How does a small protein hold on to a site that is part strand edge, part nonpolar surface and part charged loop? Backbone groups need aligned hydrogen-bond partners, nonpolar side chains need a close fit, and charge pairs must compete with water. That is the problem posed here to a 63-residue minibinder by its target, a NUDIX domain-containing protein from Actinomycetota.

Target sequence: MPPHPVDGDAGGRAASAAAEPVEVVGRDGTVERVVGRAEMRAGHLRHRCTYVVVVDAEERVVVHQRAAWKDVWPSRWDLAFGGVVDVGEGWLDAARRELAEEAGIEADLVEVATGTYDDDDVSLLGHVFVARHDGPFTFPDGEVVASDRVPLTEVEAWISGRPHCPDAVALALPATTAWIRPDR

Starting binder: VVPERLNELADRFPAVESILFIGQGRSAIVRFKLRGKPIRDLYINMPSDEEKVDALEAALEAN

All structures and binding changes described here come from computation, with nothing measured at the bench. Each design adds substitutions to the incumbent, the best binder so far, and is compared with it.

## Design 1

Does the binder gain or lose affinity with Glu4Gln, Leu20Ile and Arg35Gln?

Prediction: It loses a great deal, and no reliable bound pose emerges. In the starting binder, Leu20 on the first strand rests against target Ala113, Leu171 and Pro174, while Glu4 and Arg35 make little or no contact. Isoleucine branches closer to the backbone and may fit that patch poorly.

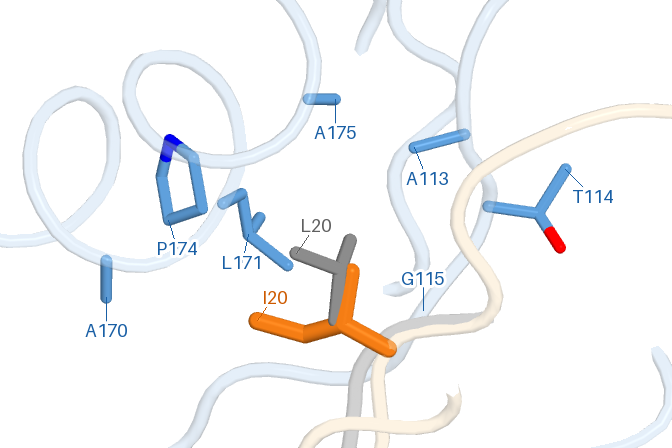
Leu20Ile near target Ala113, Leu171 and Pro174, with the old side chain gray, the new one orange and target residues blue. Here and below, any dashes link polar atoms that lie close in one sampled model; the text counts only contacts that most of the models share.

## Design 2

What do Ala10Arg, Ser18Val and Gln24Tyr do to affinity?

Prediction: They lower it sharply, leaving the binder's placement uncertain. Binder Ala10 lies against target Arg27, so an arginine there may be repelled. The other substitutions replace Ser18, which touches target Tyr117, and Gln24, which hydrogen-bonds to the backbone of target Ala178.

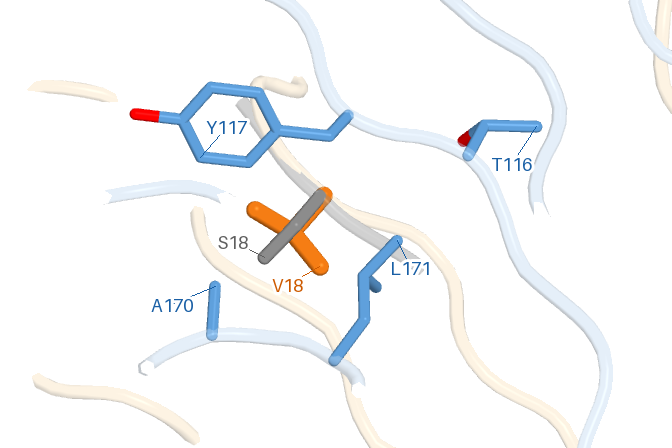
Ser18Val, laid onto the incumbent's pose, near target Thr116 and Tyr117.

## Design 3

Do Ala10Val, Glu17Ala and Leu20Met give better affinity than the incumbent has?

Prediction: No, far poorer, with no dependable pose. Binder Glu17 pairs with target Asp118 through its backbone, which alanine could also do. Extra bulk beside target Arg27, or a flexible methionine in Leu20's nonpolar patch, may matter more.

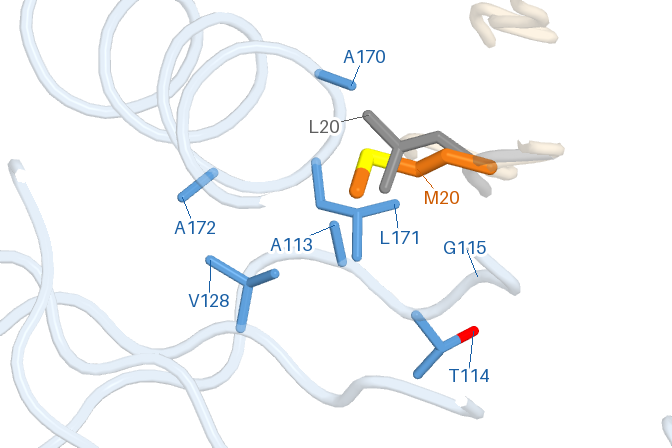
Leu20Met near target Ala113, Ala170 and Leu171.

## Design 4

What is the impact of Asn7Phe, Glu8Ser and Phe21Asn on binding strength?

Prediction: It increases greatly, and this design becomes the incumbent. The pose shifts. On the binder's first helix, position 7 trades a hydrogen bond to the backbone of target Arg27 for packing against target Thr116, and Ser8 grazes Arg27. Binder Glu4 and Asp11 gain salt bridges to that arginine, and Asp11 also pairs with target Arg46.

Binder Asn21 keeps the backbone bond to target Thr114, while Ala10 leaves target Arg27 and Ile22 leaves target Pro174 and Ala175. The new ring and charge pairs plausibly outweigh these losses, though no single substitution can be credited.

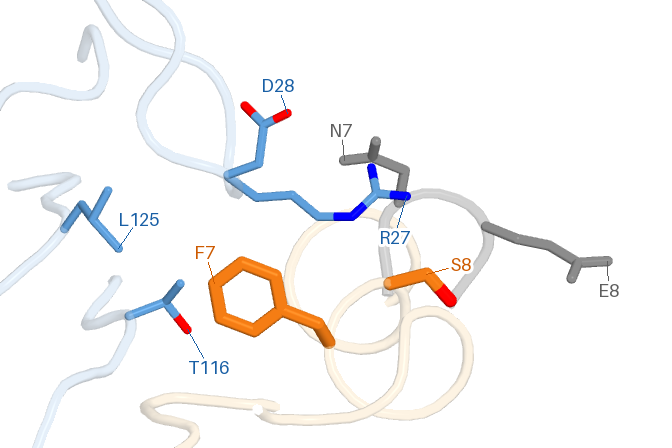
Asn7Phe and Glu8Ser near target Arg27, Asp28 and Thr116, with the old binder laid onto the new pose.

## Design 5

Does the variant with Ser18Phe and Leu20Tyr gain or lose affinity?

Prediction: It loses heavily and has no convincing pose. Binder Ser18 sits against target Tyr117, and Leu20 against target Ala113, Leu171, Pro174 and Ala175. Aromatic rings in these places may be too bulky to let the strands pair.

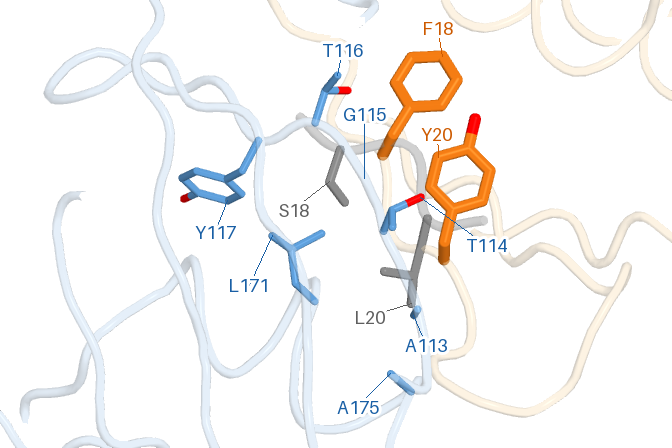
Leu20Tyr and Ser18Phe, laid onto the incumbent's pose, near target Ala113, Tyr117 and Leu171.

## Design 6

What happens to affinity with Glu4Ser and Asp11Trp?

Prediction: It falls steeply, and the binder cannot be placed reliably. The incumbent's Glu4 forms a salt bridge with target Arg27, and its Asp11 with target Arg27 and Arg46. Neither replacement is charged, so lost attraction is a likely cause, perhaps compounded by tryptophan's size.

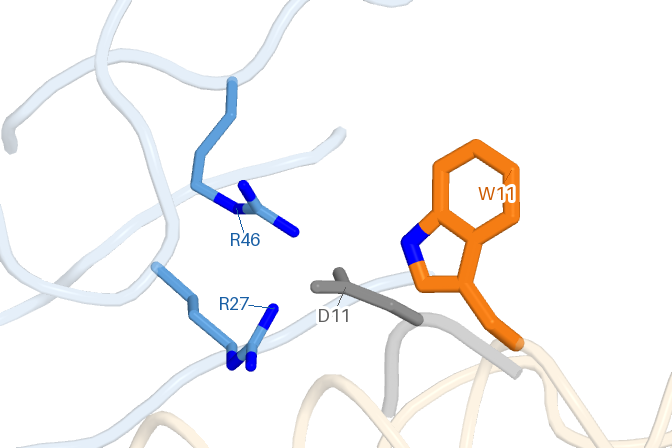
Asp11Trp, laid onto the incumbent's pose, near target Arg27 and Arg46.

## Design 7

Do Glu17Ser and Leu20Phe improve on the incumbent's affinity?

Prediction: No, affinity is much poorer, and no clear pose appears. Serine offers less surface than Glu17 for contact with target Tyr117. Phenylalanine keeps binder position 20 nonpolar, hinting that shape also matters around target Leu171.

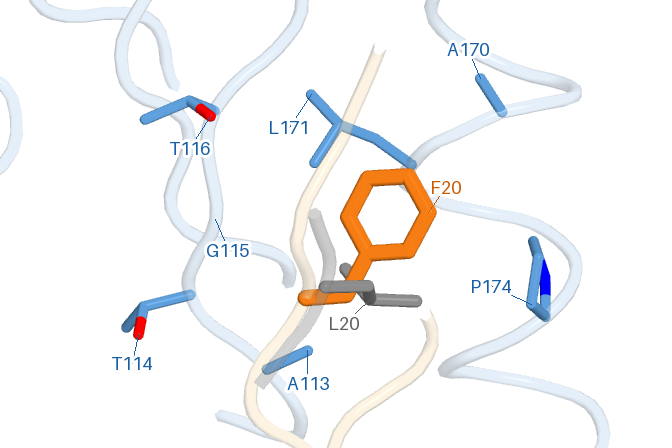
Leu20Phe near target Ala113, Leu171 and Pro174.

## Design 8

How do Glu4Gln, Glu17Asp and Leu20Trp affect binding strength?

Prediction: It decreases greatly, with no trustworthy pose. Glutamine lacks the charge that pairs with target Arg27, aspartate shortens the side chain beside target Tyr117, and tryptophan may overfill the space at target Leu171 and Pro174. Any of these could contribute.

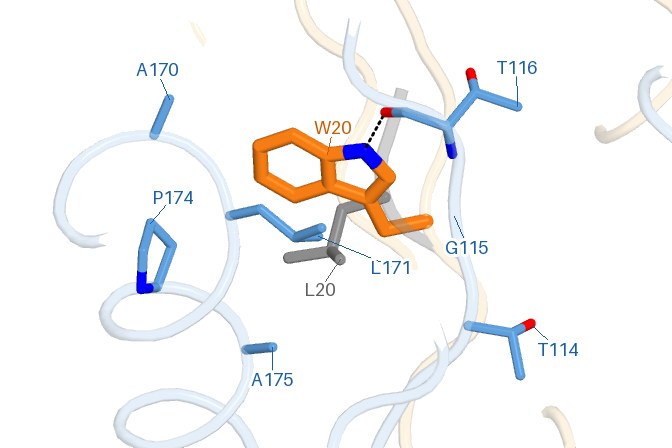
Leu20Trp near target Leu171, Pro174 and Ala175.

## Design 9

Is affinity gained or lost with Phe7Met and Val16Ile?

Prediction: Much is lost, and the bound arrangement becomes uncertain. Binder Phe7 leans on target Thr116, whereas Val16, in a loop, only brushes target Asp118. Swapping the rigid ring for a flexible chain seems the likelier cause, though it is not tested alone.

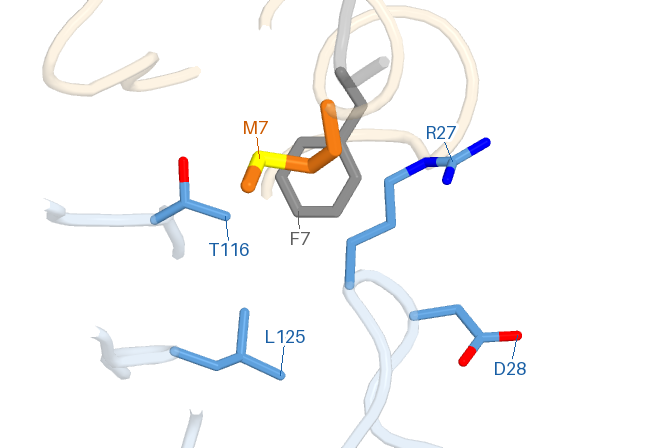
Phe7Met, laid onto the incumbent's pose, near target Arg27, Asp28 and Thr116.

## Design 10

What do Val16Ile, Glu17Lys and Leu20Asp do to affinity?

Prediction: They lower it greatly. Binder Ile16 still skims target Asp118, and Lys17 keeps the backbone bond to it but leaves target Tyr117. Of leucine's partners, Asp20 retains only target Leu171, and placing a charge against nonpolar surface is probably costly.

The salt bridges from Glu4 to target Arg27 and from Asp11 to target Arg46 also disappear. New contacts, including a bridge from binder Arg31 to target Glu156, do not compensate.

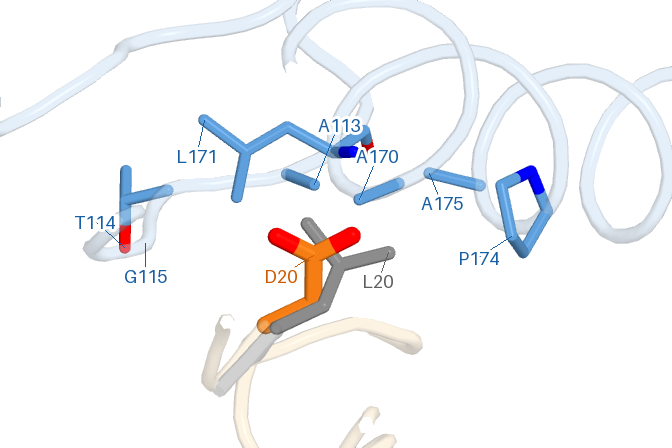
Leu20Asp near target Ala113, Leu171 and Pro174.

## Design 11

Do Glu17Thr and Ile22Leu give better affinity than the incumbent has?

Prediction: Yes, better affinity, and both are carried forward. Binder Thr17 keeps the backbone bond to target Asp118 without touching target Tyr117, and position 22 moves from target Ala178 to Ala175. Threonine's preference for strands or leucine's fit against the target helix may help. The gain comes even though Glu4 loses its bridge to target Arg27, and Asp11 its bridge to target Arg46.

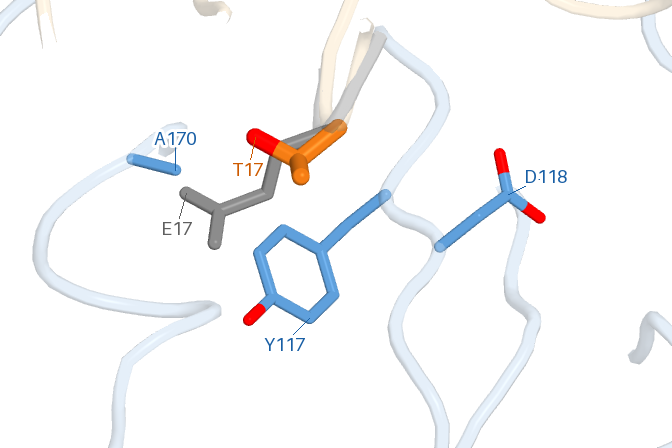
Glu17Thr near target Tyr117 and Asp118.

## Design 12

What is the impact of Ser18Asn and Leu20Met on binding strength?

Prediction: It drops sharply, and no credible pose remains. Asparagine needs more room than Ser18 beside target Tyr117, and unbranched methionine may not reproduce leucine's fit among target Ala113, Leu171, Pro174 and Ala175.

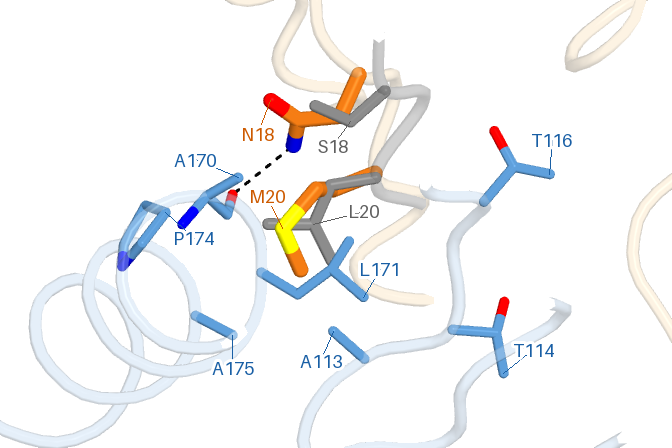
Leu20Met and Ser18Asn near target Ala113, Thr116, Leu171 and Pro174.

## Design 13

Does the binder gain or lose affinity with Asn21Phe and Asn45Arg?

Prediction: It loses a great deal. Binder position 21 keeps its backbone bond to target Thr114, and position 45, on the third strand, has no lasting target contact before or after. Elsewhere, Leu20 loses target Ala175, Arg31 moves from target Ala170 to Pro174, and the first helix picks up target Asp28 and Thr116. These small shifts do not explain so large a drop.

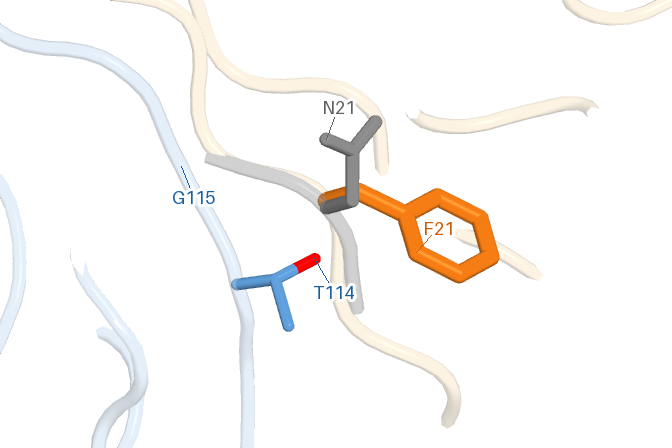
Asn21Phe near target Thr114 and Gly115.

## Design 14

What do Phe7Tyr and Leu22Val do to affinity?

Prediction: They lower it. The incumbent's Phe7 now lies against target Arg27, and tyrosine does likewise. The shorter Val22, however, hardly reaches target Ala175, and binder Leu20 loses target Ala113 and Ala175. Looser packing may be responsible, despite Glu4 regaining its bridge to target Arg27 and Ile29 meeting target Pro174.

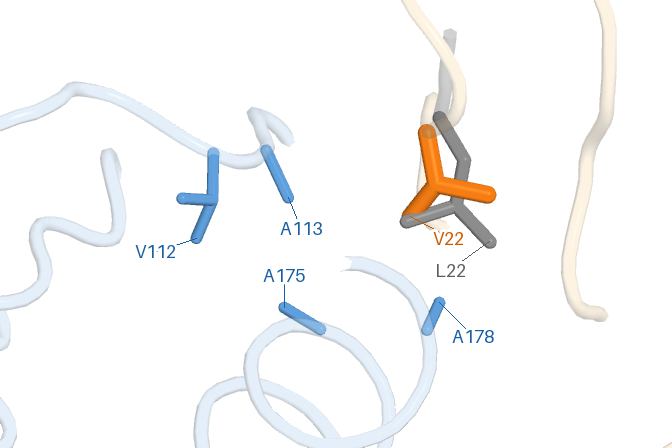
Leu22Val near target Val112, Ala113 and Ala175.

## Design 15

Do Val2Thr, Asn21Phe and Ile44Leu improve on the incumbent's affinity?

Prediction: Yes, affinity improves, and this design becomes the incumbent. Binder positions 2 and 44 make no persistent target contact, and Phe21 keeps the backbone bond to target Thr114. Binder Phe7 adds contact with target Asp28, but the interface offers little other explanation. Since Asn21Phe also appears in Design 13, that loss may owe more to Asn45Arg.

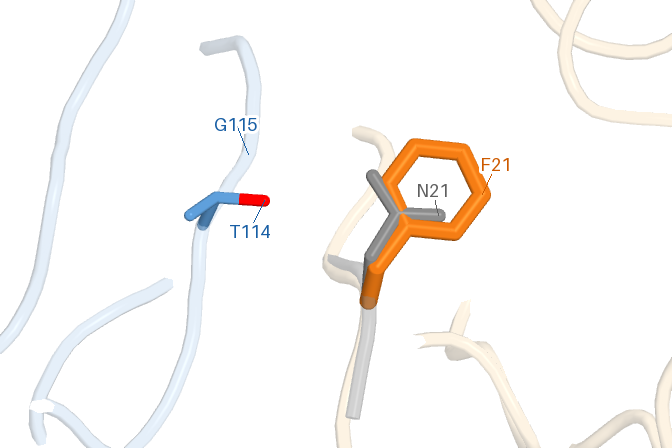
Asn21Phe beside target Thr114 and Gly115.

## Design 16

How do Thr17Ile and Ala59Leu affect binding strength?

Prediction: It decreases. Binder Ile17 keeps the backbone bond to target Asp118 and adds packing against target Tyr117, while position 59, on the second helix, stays out of the interface. Binder Phe7 exchanges target Asp28 for Thr114 and Gly115, and Arg31 loses target Ala170. The contacts give no clear cause.

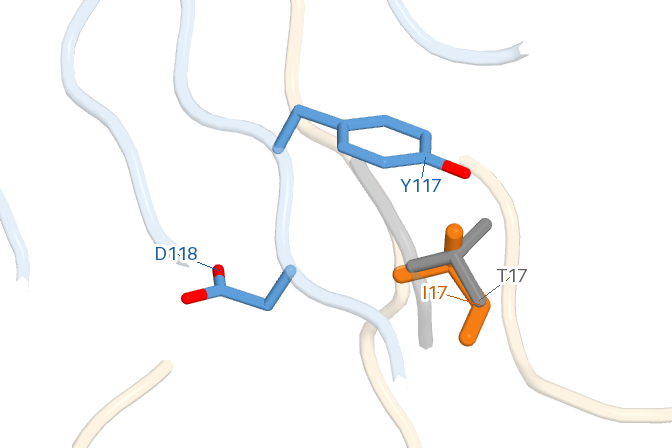
Thr17Ile near target Tyr117 and Asp118.

## Design 17

Does the variant with Leu20Arg and Leu22Phe gain or lose affinity?

Prediction: It loses heavily, with no reliable pose. These binder leucines cover target Ala113, Leu171, Pro174 and Ala175. Arginine brings a charge to that nonpolar surface, and phenylalanine may crowd it.

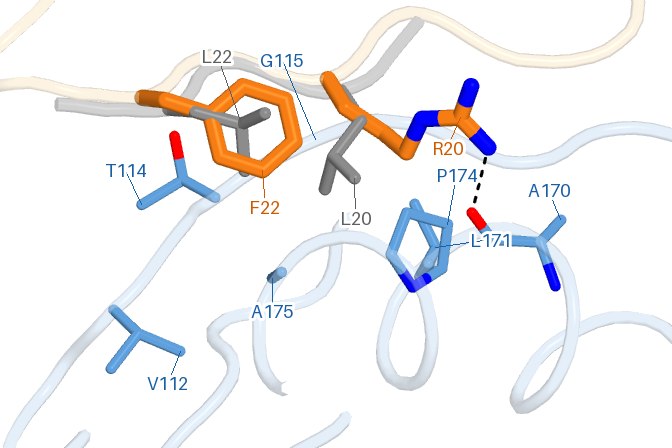
Leu20Arg and Leu22Phe near target Leu171, Pro174 and Ala175.

## What does this target want from a binder?

The best overall is Design 15, with far better predicted binding than the start and a confidently modelled interface. It carries Val2Thr, Asn7Phe, Glu8Ser, Glu17Thr, Ile22Leu and Ile44Leu, with position 21 back to phenylalanine.

Final binder: VTPERLFSLADRFPAVTSILFLGQGRSAIVRFKLRGKPIRDLYLNMPSDEEKVDALEAALEAN

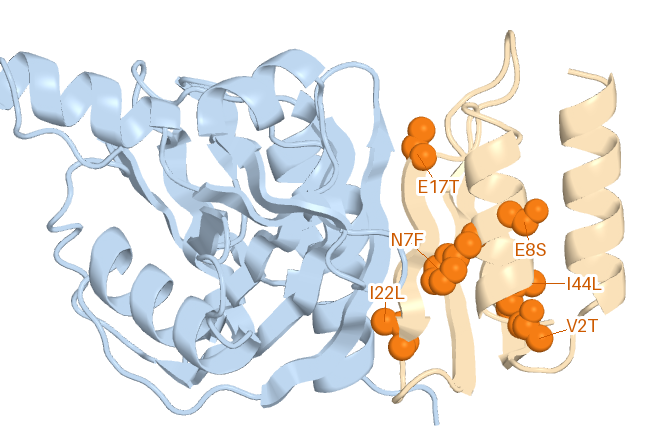
The final complex, with the target pale blue, the binder pale orange and side chains that differ from the start as orange spheres.

The predictions favor a binder strand whose Thr17, Ile19 and Phe21 pair through their backbones with target Asp118, Thr116 and Thr114. Alongside these, they favor a small Ser18 against target Tyr117, Leu20 against target Ala113, Leu171 and Pro174, and Leu22 reaching target Ala175. Binder Arg31 adds packing against target Ala170. On the first helix, they favor the Phe7 ring against target Arg27 and Asp28, and an acidic Asp11 paired with that arginine.

The predictions discourage enlarging binder Ser18, shortening Leu22, removing Phe7's ring or stripping the first helix of Glu4 and Asp11. Above all, they favor keeping Leu20: every design replacing it is predicted to bind far worse, although each carries other substitutions too.